The starting design was a 72-residue minibinder set against a PqqD family peptide modification chaperone from Methanothrix sp.

Target: MNKPKKTPIQNPLTVLRVEFDDWAILFDPDSAKTLGINPTGVAVWKLVDGQRGIEEIVEEIREKFSDVSISAEKETSDFIDELYRNGFIGYSLNGVAQ

Starting design: SKLTEEDEKEIDELIEELRKAEPDKVLRIATKILKIYIEAEGDGFLGPTKGNEEVIEAVAAQLKAELRKKKQ

Backbone model:
């Protein structure tokens, strides 16, 4: 039995403001939820496009940042979960955003 | 949280700057403060959700104001 895969996708209303050295702020104008994020978080955010699952995102992060720790998969997964809980992302199911 | 005494002093100074800041400086100063919080946590890509409420409120107020200007 094949289940559709869920891929995270940015909420299109979320504002990303990069200030310096790729340090940034995510802001939801509807809820006023606000998160500061580091350069790796910005890179993850840019990969959350509805076309990549979490494993693919982690793989690209490891290629982009050669010094990424062994815990990168857990850290990326926890970050994506936090983005979902705060309303910054949804999940796409076979091209349908959720 | 793992804020050092030096971190706390730097945050206090930056909060004083934030309170006096012109609108075009608010996000940069706030991001400096948030960076200190994030680095003190060690793991993950974002900082704590508590202990920085004034900074978060200043960011939200500034971004709301900027969005309202874009719609006028």
């Amino acid at each position: 039995m094949n289940k559709p895969k869920k891929t995270p996708i940015q909420n299109p209303l979320t504002v990303l403001r990069v200030e310096f050295d790729d340090w940034a702020i995510l802001f939801d104008p509807d809820s006023a939820k606000t998160l500061g994020i580091n350069p790796t978080g910005v890179a993850v955010w840019k990969l959350v496009d509805g076309q990549r699952g979490i494993e693919e995102i982690v793989e690209e992060i490891r290629e982009k940042f050669s010094d990424v720790s062994i815990s990168a998969e857990k850290e990326t997964s926890d970050f994506i979960d936090e983005l979902y809980r705060n309303g910054f992302i949804g999940y796409s199911l076979n091209g349908v955003a959720q | 949280s793992k804020l050092t005494e030096e971190d706390e002093k730097e945050i206090d100074e930056l909060i004083e700057e934030l309170r006096k800041a012109e609108p075009d400086k608010v996000l940069r100063i706030a991001t400096k403060i948030l960076k200190i919080y994030i680095e003190a946590e060690g793991d993950g890509f974002l900082g704590p959700t508590k202990g920085n409420e004034e900074v978060i409120e200043a960011v939200a107020a500034q971004l709301k104001a900027e969005l309202r200007k874009k719609k006028q």

The binder's second helix lay across the target's Glu19, Phe20 and Trp23, and its third helix covered the target's Ile25 and Phe27. Between them, a loop carrying binder Phe45 reached the target's Asn38 and nearby helices. All structures and binding effects described here were computed, not measured. Each step mutated the binder and was compared with the baseline, the best design up to that point.

The first step changed Leu34 to Ile and Leu63 to Val. Leu34 had grazed the target's Ile25 and Gly36, while Leu63 rested on its Phe27. Predicted binding weakened relative to the baseline. Ile34 packed more closely and Val63 added target Val15, but binder Phe45 lost its backbone-to-backbone hydrogen bond with Asn38, possibly outweighing those gains.

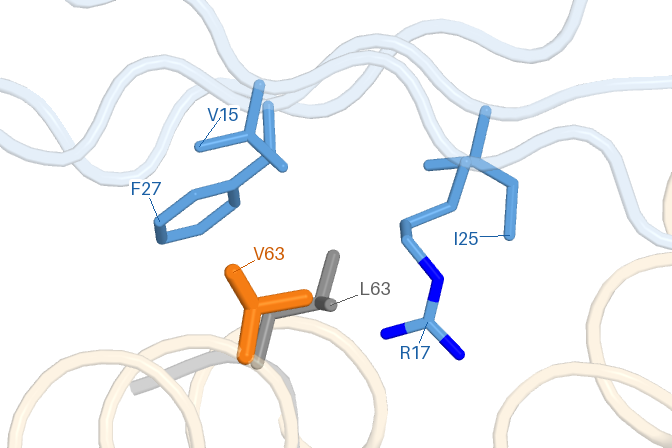
Leu63 to Val near target Val15, Arg17, Ile25 and Phe27, with the old side chain gray, the new one orange and the target's residues blue. These views use one predicted model apiece and draw its polar contacts as dashes; the text counts only contacts that most of the models share.

Next came Ile38 to Tyr and Lys64 to Trp. Ile38 had touched the target's Trp23, Gly36 and Ile37, and Lys64 its Phe27. The thing to know about this pair is that it weakened the modelled interaction. Tyr38 hydrogen-bonded to target Asn38 and Trp64 to the backbone of target Pro29, but the packing on Gly36 and Ile37 disappeared. The bulky tyrosine may have fitted less snugly than isoleucine.

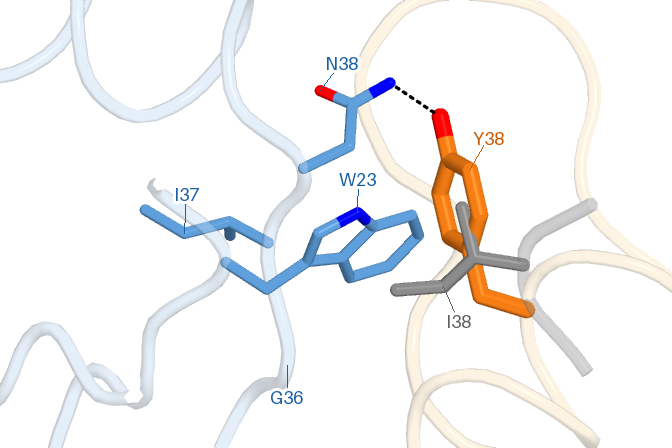
Ile38 to Tyr near target Trp23, Gly36, Ile37 and Asn38.

Arg28 to Tyr and Leu63 to Trp replaced residues lying on the target's Phe20 and Phe27, respectively. With both in place, the binder was predicted to underperform the baseline. Tyr28 kept Phe20 and Trp63 spread onto target Val15 and Arg17, yet binder Leu67 left Pro29 and Phe45 again lost its backbone pairing. The large rings perhaps displaced their neighbours.

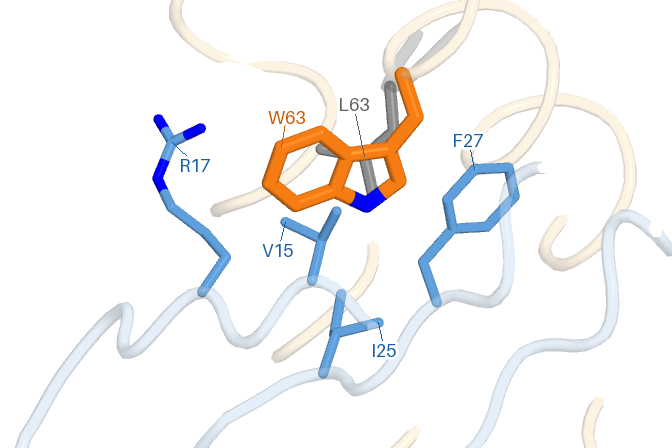
Leu63 to Trp near target Val15, Arg17, Ile25 and Phe27.

The following step took Arg28 to Met and Glu39 to Arg, where the originals touched the target's Phe20 and Trp23. For this pair, computed binding was much lower. Met28 only brushed the target and Arg39 found no stable partner, so the second helix probably lost support at two points.

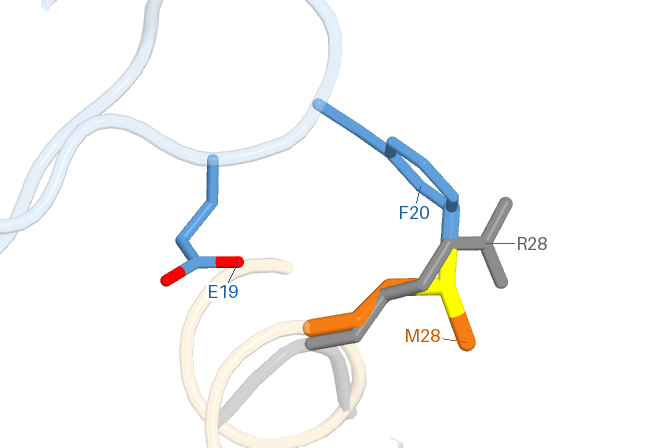
Arg28 to Met near target Glu19 and Phe20.

Phe45 to Tyr came with Glu66 to Gln. Phe45 had nestled among the target's Thr40, Gly41, Val44 and Phe79, among others, and Glu66 formed a salt bridge with its Arg17. The prediction was far weaker binding. Tyr45 kept only a hydrogen bond from its backbone to Asn38, and neutral Gln66 could not make the salt bridge. Either loss could have been responsible.

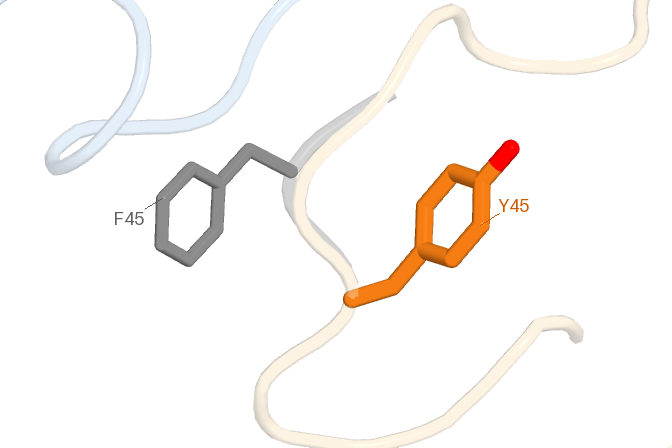
Phe45 to Tyr, with the old binder laid onto the new pose and no target residue near enough to draw.

Thr49 to Ser was then paired with Leu63 to Met. Thr49 had scarcely reached the target's Glu82, and Leu63 lay on its Phe27. These mutations strengthened the predicted interaction, and both entered the baseline. Ser49 formed a backbone hydrogen bond with target Gly36, while Met63 covered Val15, Arg17 and Phe27. Strand pairing and broader hydrophobic cover plausibly helped, although Trp63 had reached the same residues in a weaker design.

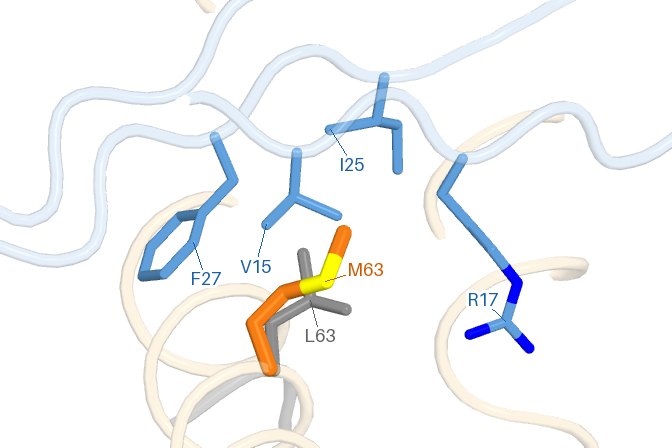
Leu63 to Met near target Val15, Arg17, Ile25 and Phe27.

The next mutations were Pro48 to Val and Met63 to Phe. Pro48 had sat against the target's Leu35 and Phe79, and Met63 against its Val15, Arg17 and Phe27. With these in place, the binder was expected to outbind the baseline, and both were kept. Val48 retained proline's partners, Phe63 added target Ile25, and binder Gly47 now paired with the backbone of Asn38. Valine suits a strand better than proline, and the phenyl ring may have filled its patch more fully.

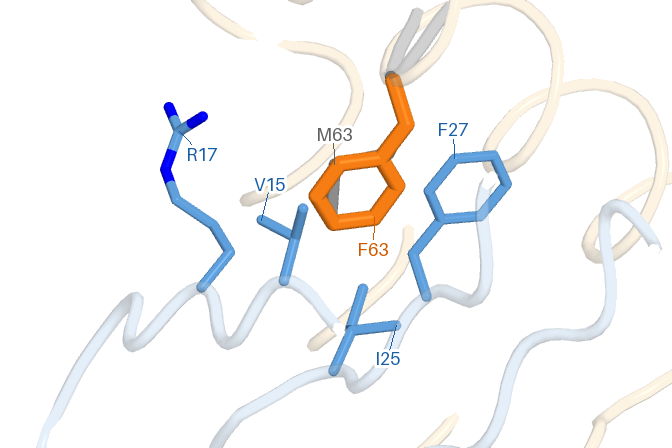
Met63 to Phe near target Val15, Arg17, Ile25 and Phe27.

Thr31 to Ile and Lys35 to Tyr altered two residues touching the target's Phe20 and Trp23, with Thr31 also on its Glu19. Modelled binding was lower. Ile31 added target Ala24 and Ile25, but Tyr35 lost Phe20 and binder Glu39 left Trp23. A rigid ring may have followed this aromatic surface less well than lysine's flexible chain.

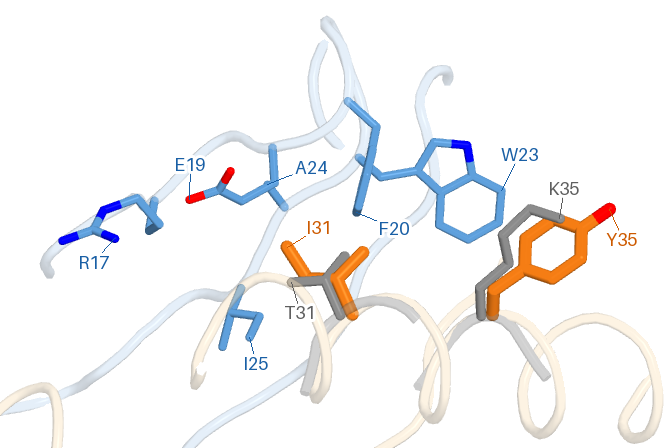
Thr31 to Ile and Lys35 to Tyr near target Glu19, Phe20, Trp23, Ala24 and Ile25.

Lys35 to Gln and Glu39 to Leu followed. Both originals lay on the target's Trp23, and Lys35 also on its Phe20. Predicted binding was essentially unchanged, so the baseline stood. The replacements kept the same partners, suggesting that packing mattered more here than these two charges.

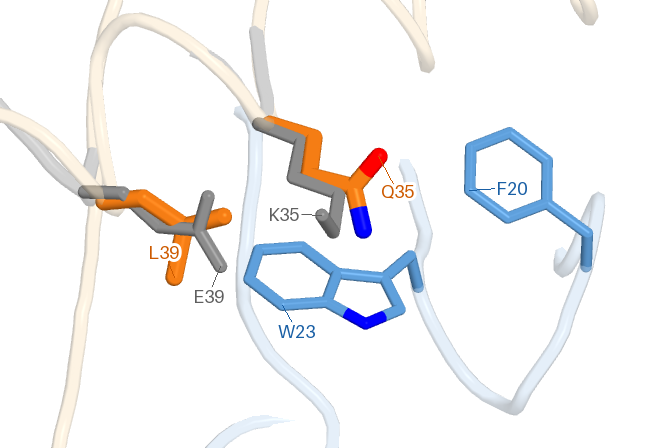
Lys35 to Gln and Glu39 to Leu near target Phe20 and Trp23.

Then came Leu27 to Ile and Ser49 to Ile. Leu27 had leaned on the target's Arg17, and Ser49 paired with its Gly36. This combination weakened the computed interaction. Both contacts survived and Ile27 added target Glu19, but binder Lys50 lost a hydrogen bond to Asn86 and Leu67 left Phe27. The branched side chains may have nudged the binder's seating.

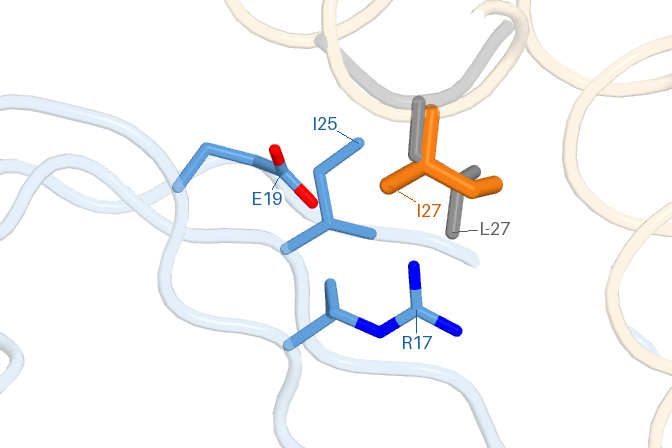
Leu27 to Ile near target Arg17, Glu19 and Ile25.

Phe45 to Lys was combined with Gly47 to Tyr. Both old backbones had hydrogen-bonded to the target's Asn38, and Phe45 now packed on its Thr40, Val68 and Glu75. So mutated, the binder was predicted to fall short of the baseline. Lys45 kept only the Asn38 bond. Tyr47 lost its own and occupied target Leu35 and Phe79, apparently displacing binder Val48.

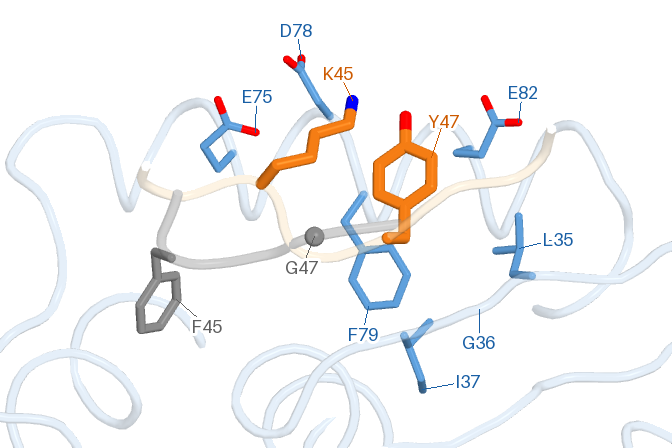
Phe45 to Lys and Gly47 to Tyr near target Leu35, Gly36, Phe79 and Glu82, with the old binder laid onto the new pose.

Val48 to Pro and Ser49 to Thr restored two starting residues. Val48 had packed on the target's Leu35 and Phe79, and Ser49 bonded to its Gly36. Expected binding was much lower. Neither restored residue held a stable contact. Since Phe63 remained, this showed that the strand pair mattered, without separating its two members.

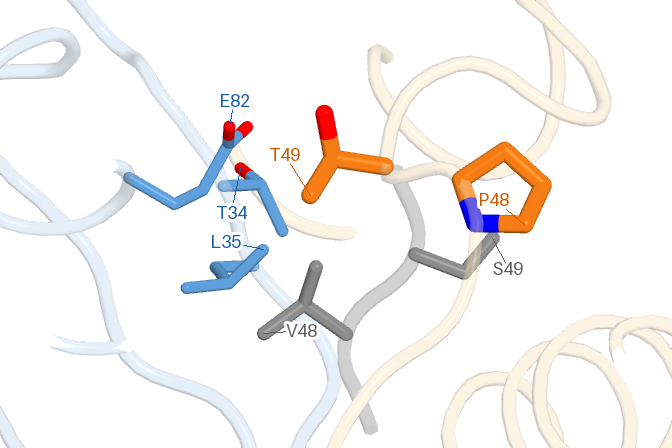
Val48 to Pro and Ser49 to Thr near target Thr34, Leu35 and Glu82, with the old binder laid onto the new pose.

Leu27 to Gln and Ile38 to Ala replaced hydrophobic residues, the first on the target's Arg17 and the second on its Trp23 and Ile37. Predicted binding fell far below the baseline. Gln27 still met Arg17, but Ala38 no longer reached Ile37, probably leaving a gap in the interface.

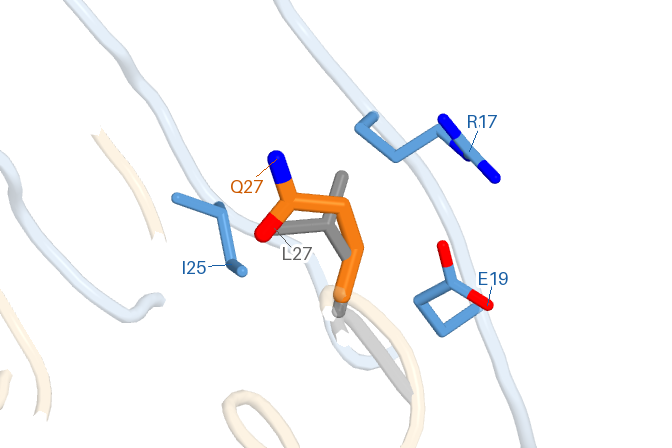
Leu27 to Gln near target Arg17, Glu19 and Ile25.

Ala30 to Val accompanied Gly47 to Tyr. Ala30 had skimmed the target's Ile25, while Gly47 bonded to its Asn38. The pair greatly weakened the modelled interaction. Val30 packed on Ile25, but binder Phe63 lost that contact, and Tyr47 again gave up the Asn38 bonds. The strand likely lacked room for a large side chain there.

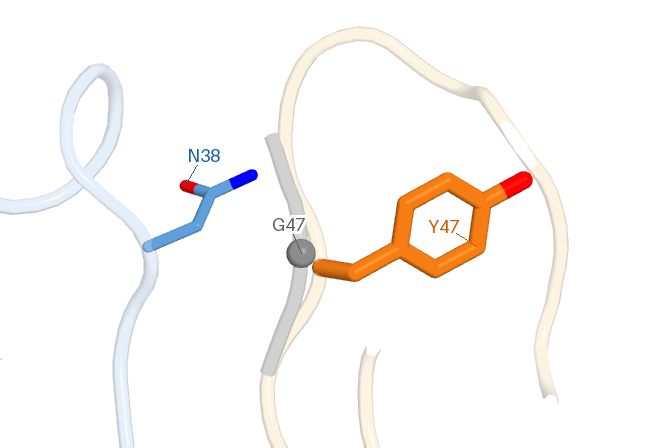
Gly47 to Tyr near target Asn38.

Ala60 to Arg and Lys64 to Tyr changed residues that only grazed the target around its Phe27 and Ala32. With these in place, the binder roughly matched the baseline in prediction, and neither was kept. Arg60 hydrogen-bonded to the backbone of target Ala32, and Tyr64 to that of Pro29 while packing on Phe27. Such bonds may merely have replaced bonds to water.

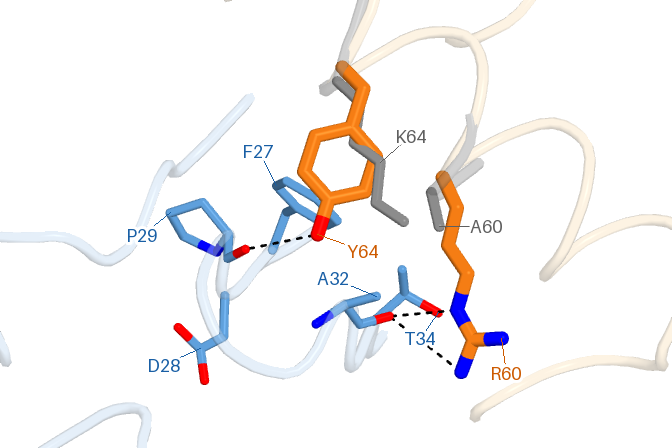
Ala60 to Arg and Lys64 to Tyr near target Phe27, Pro29, Ala32 and Thr34.

Phe45 to Leu came with Ala60 to Leu. Phe45 had packed on the target's Thr40, Val68 and Glu75, while Ala60 lay loosely beside its Phe27 and Ala32. Computed binding held about steady, and the baseline stayed. Leu60 packed on both neighbours. Leu45 preserved the backbone bonds to target Asn38, Thr40 and Glu75 and much of the packing, so an aromatic ring seemed unnecessary.

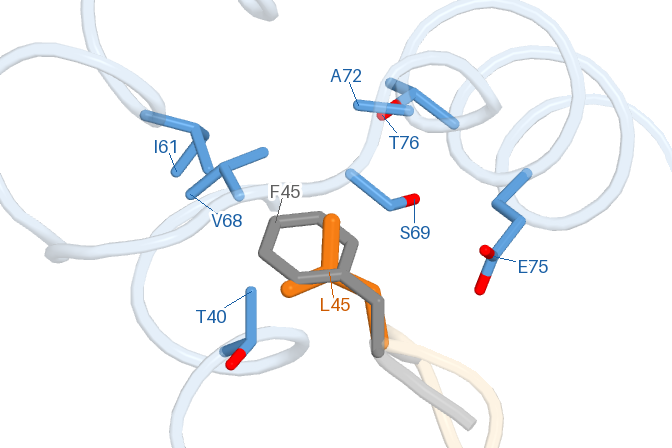
Phe45 to Leu near target Thr40, Val68, Ala72 and Glu75.

The best design overall carried Pro48 to Val, Thr49 to Ser and Leu63 to Phe. It had a confidently modelled interface and was predicted to bind far better than the start.

Final design: SKLTEEDEKEIDELIEELRKAEPDKVLRIATKILKIYIEAEGDGFLGVSKGNEEVIEAVAAQFKAELRKKKQ

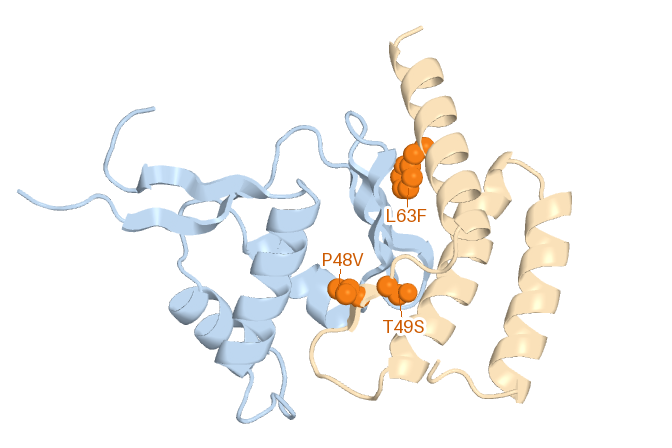
The final complex, with the target pale blue, the binder pale orange and the side chains that differ from the start as orange spheres.

The predictions favored a short binder strand paired with the target's Gly36 and Asn38, with glycine at 47, valine at 48 and serine at 49, preceded by phenylalanine or leucine at 45. They also favored Phe63 over the target's Val15, Arg17, Ile25 and Phe27, and Ile38 on its Trp23 and Ile37. The best design retained Leu27 and the Glu66 salt bridge at target Arg17, and Arg28 on target Phe20. Binder positions 35, 39, 60 and 64 tolerated some substitutions without gain. Because mutations came in pairs, individual preferences remained inferences, but the predictions argued against tyrosine at 47, proline and threonine at 48 and 49, alanine or tyrosine at 38, and adding contacts at the expense of backbone pairing.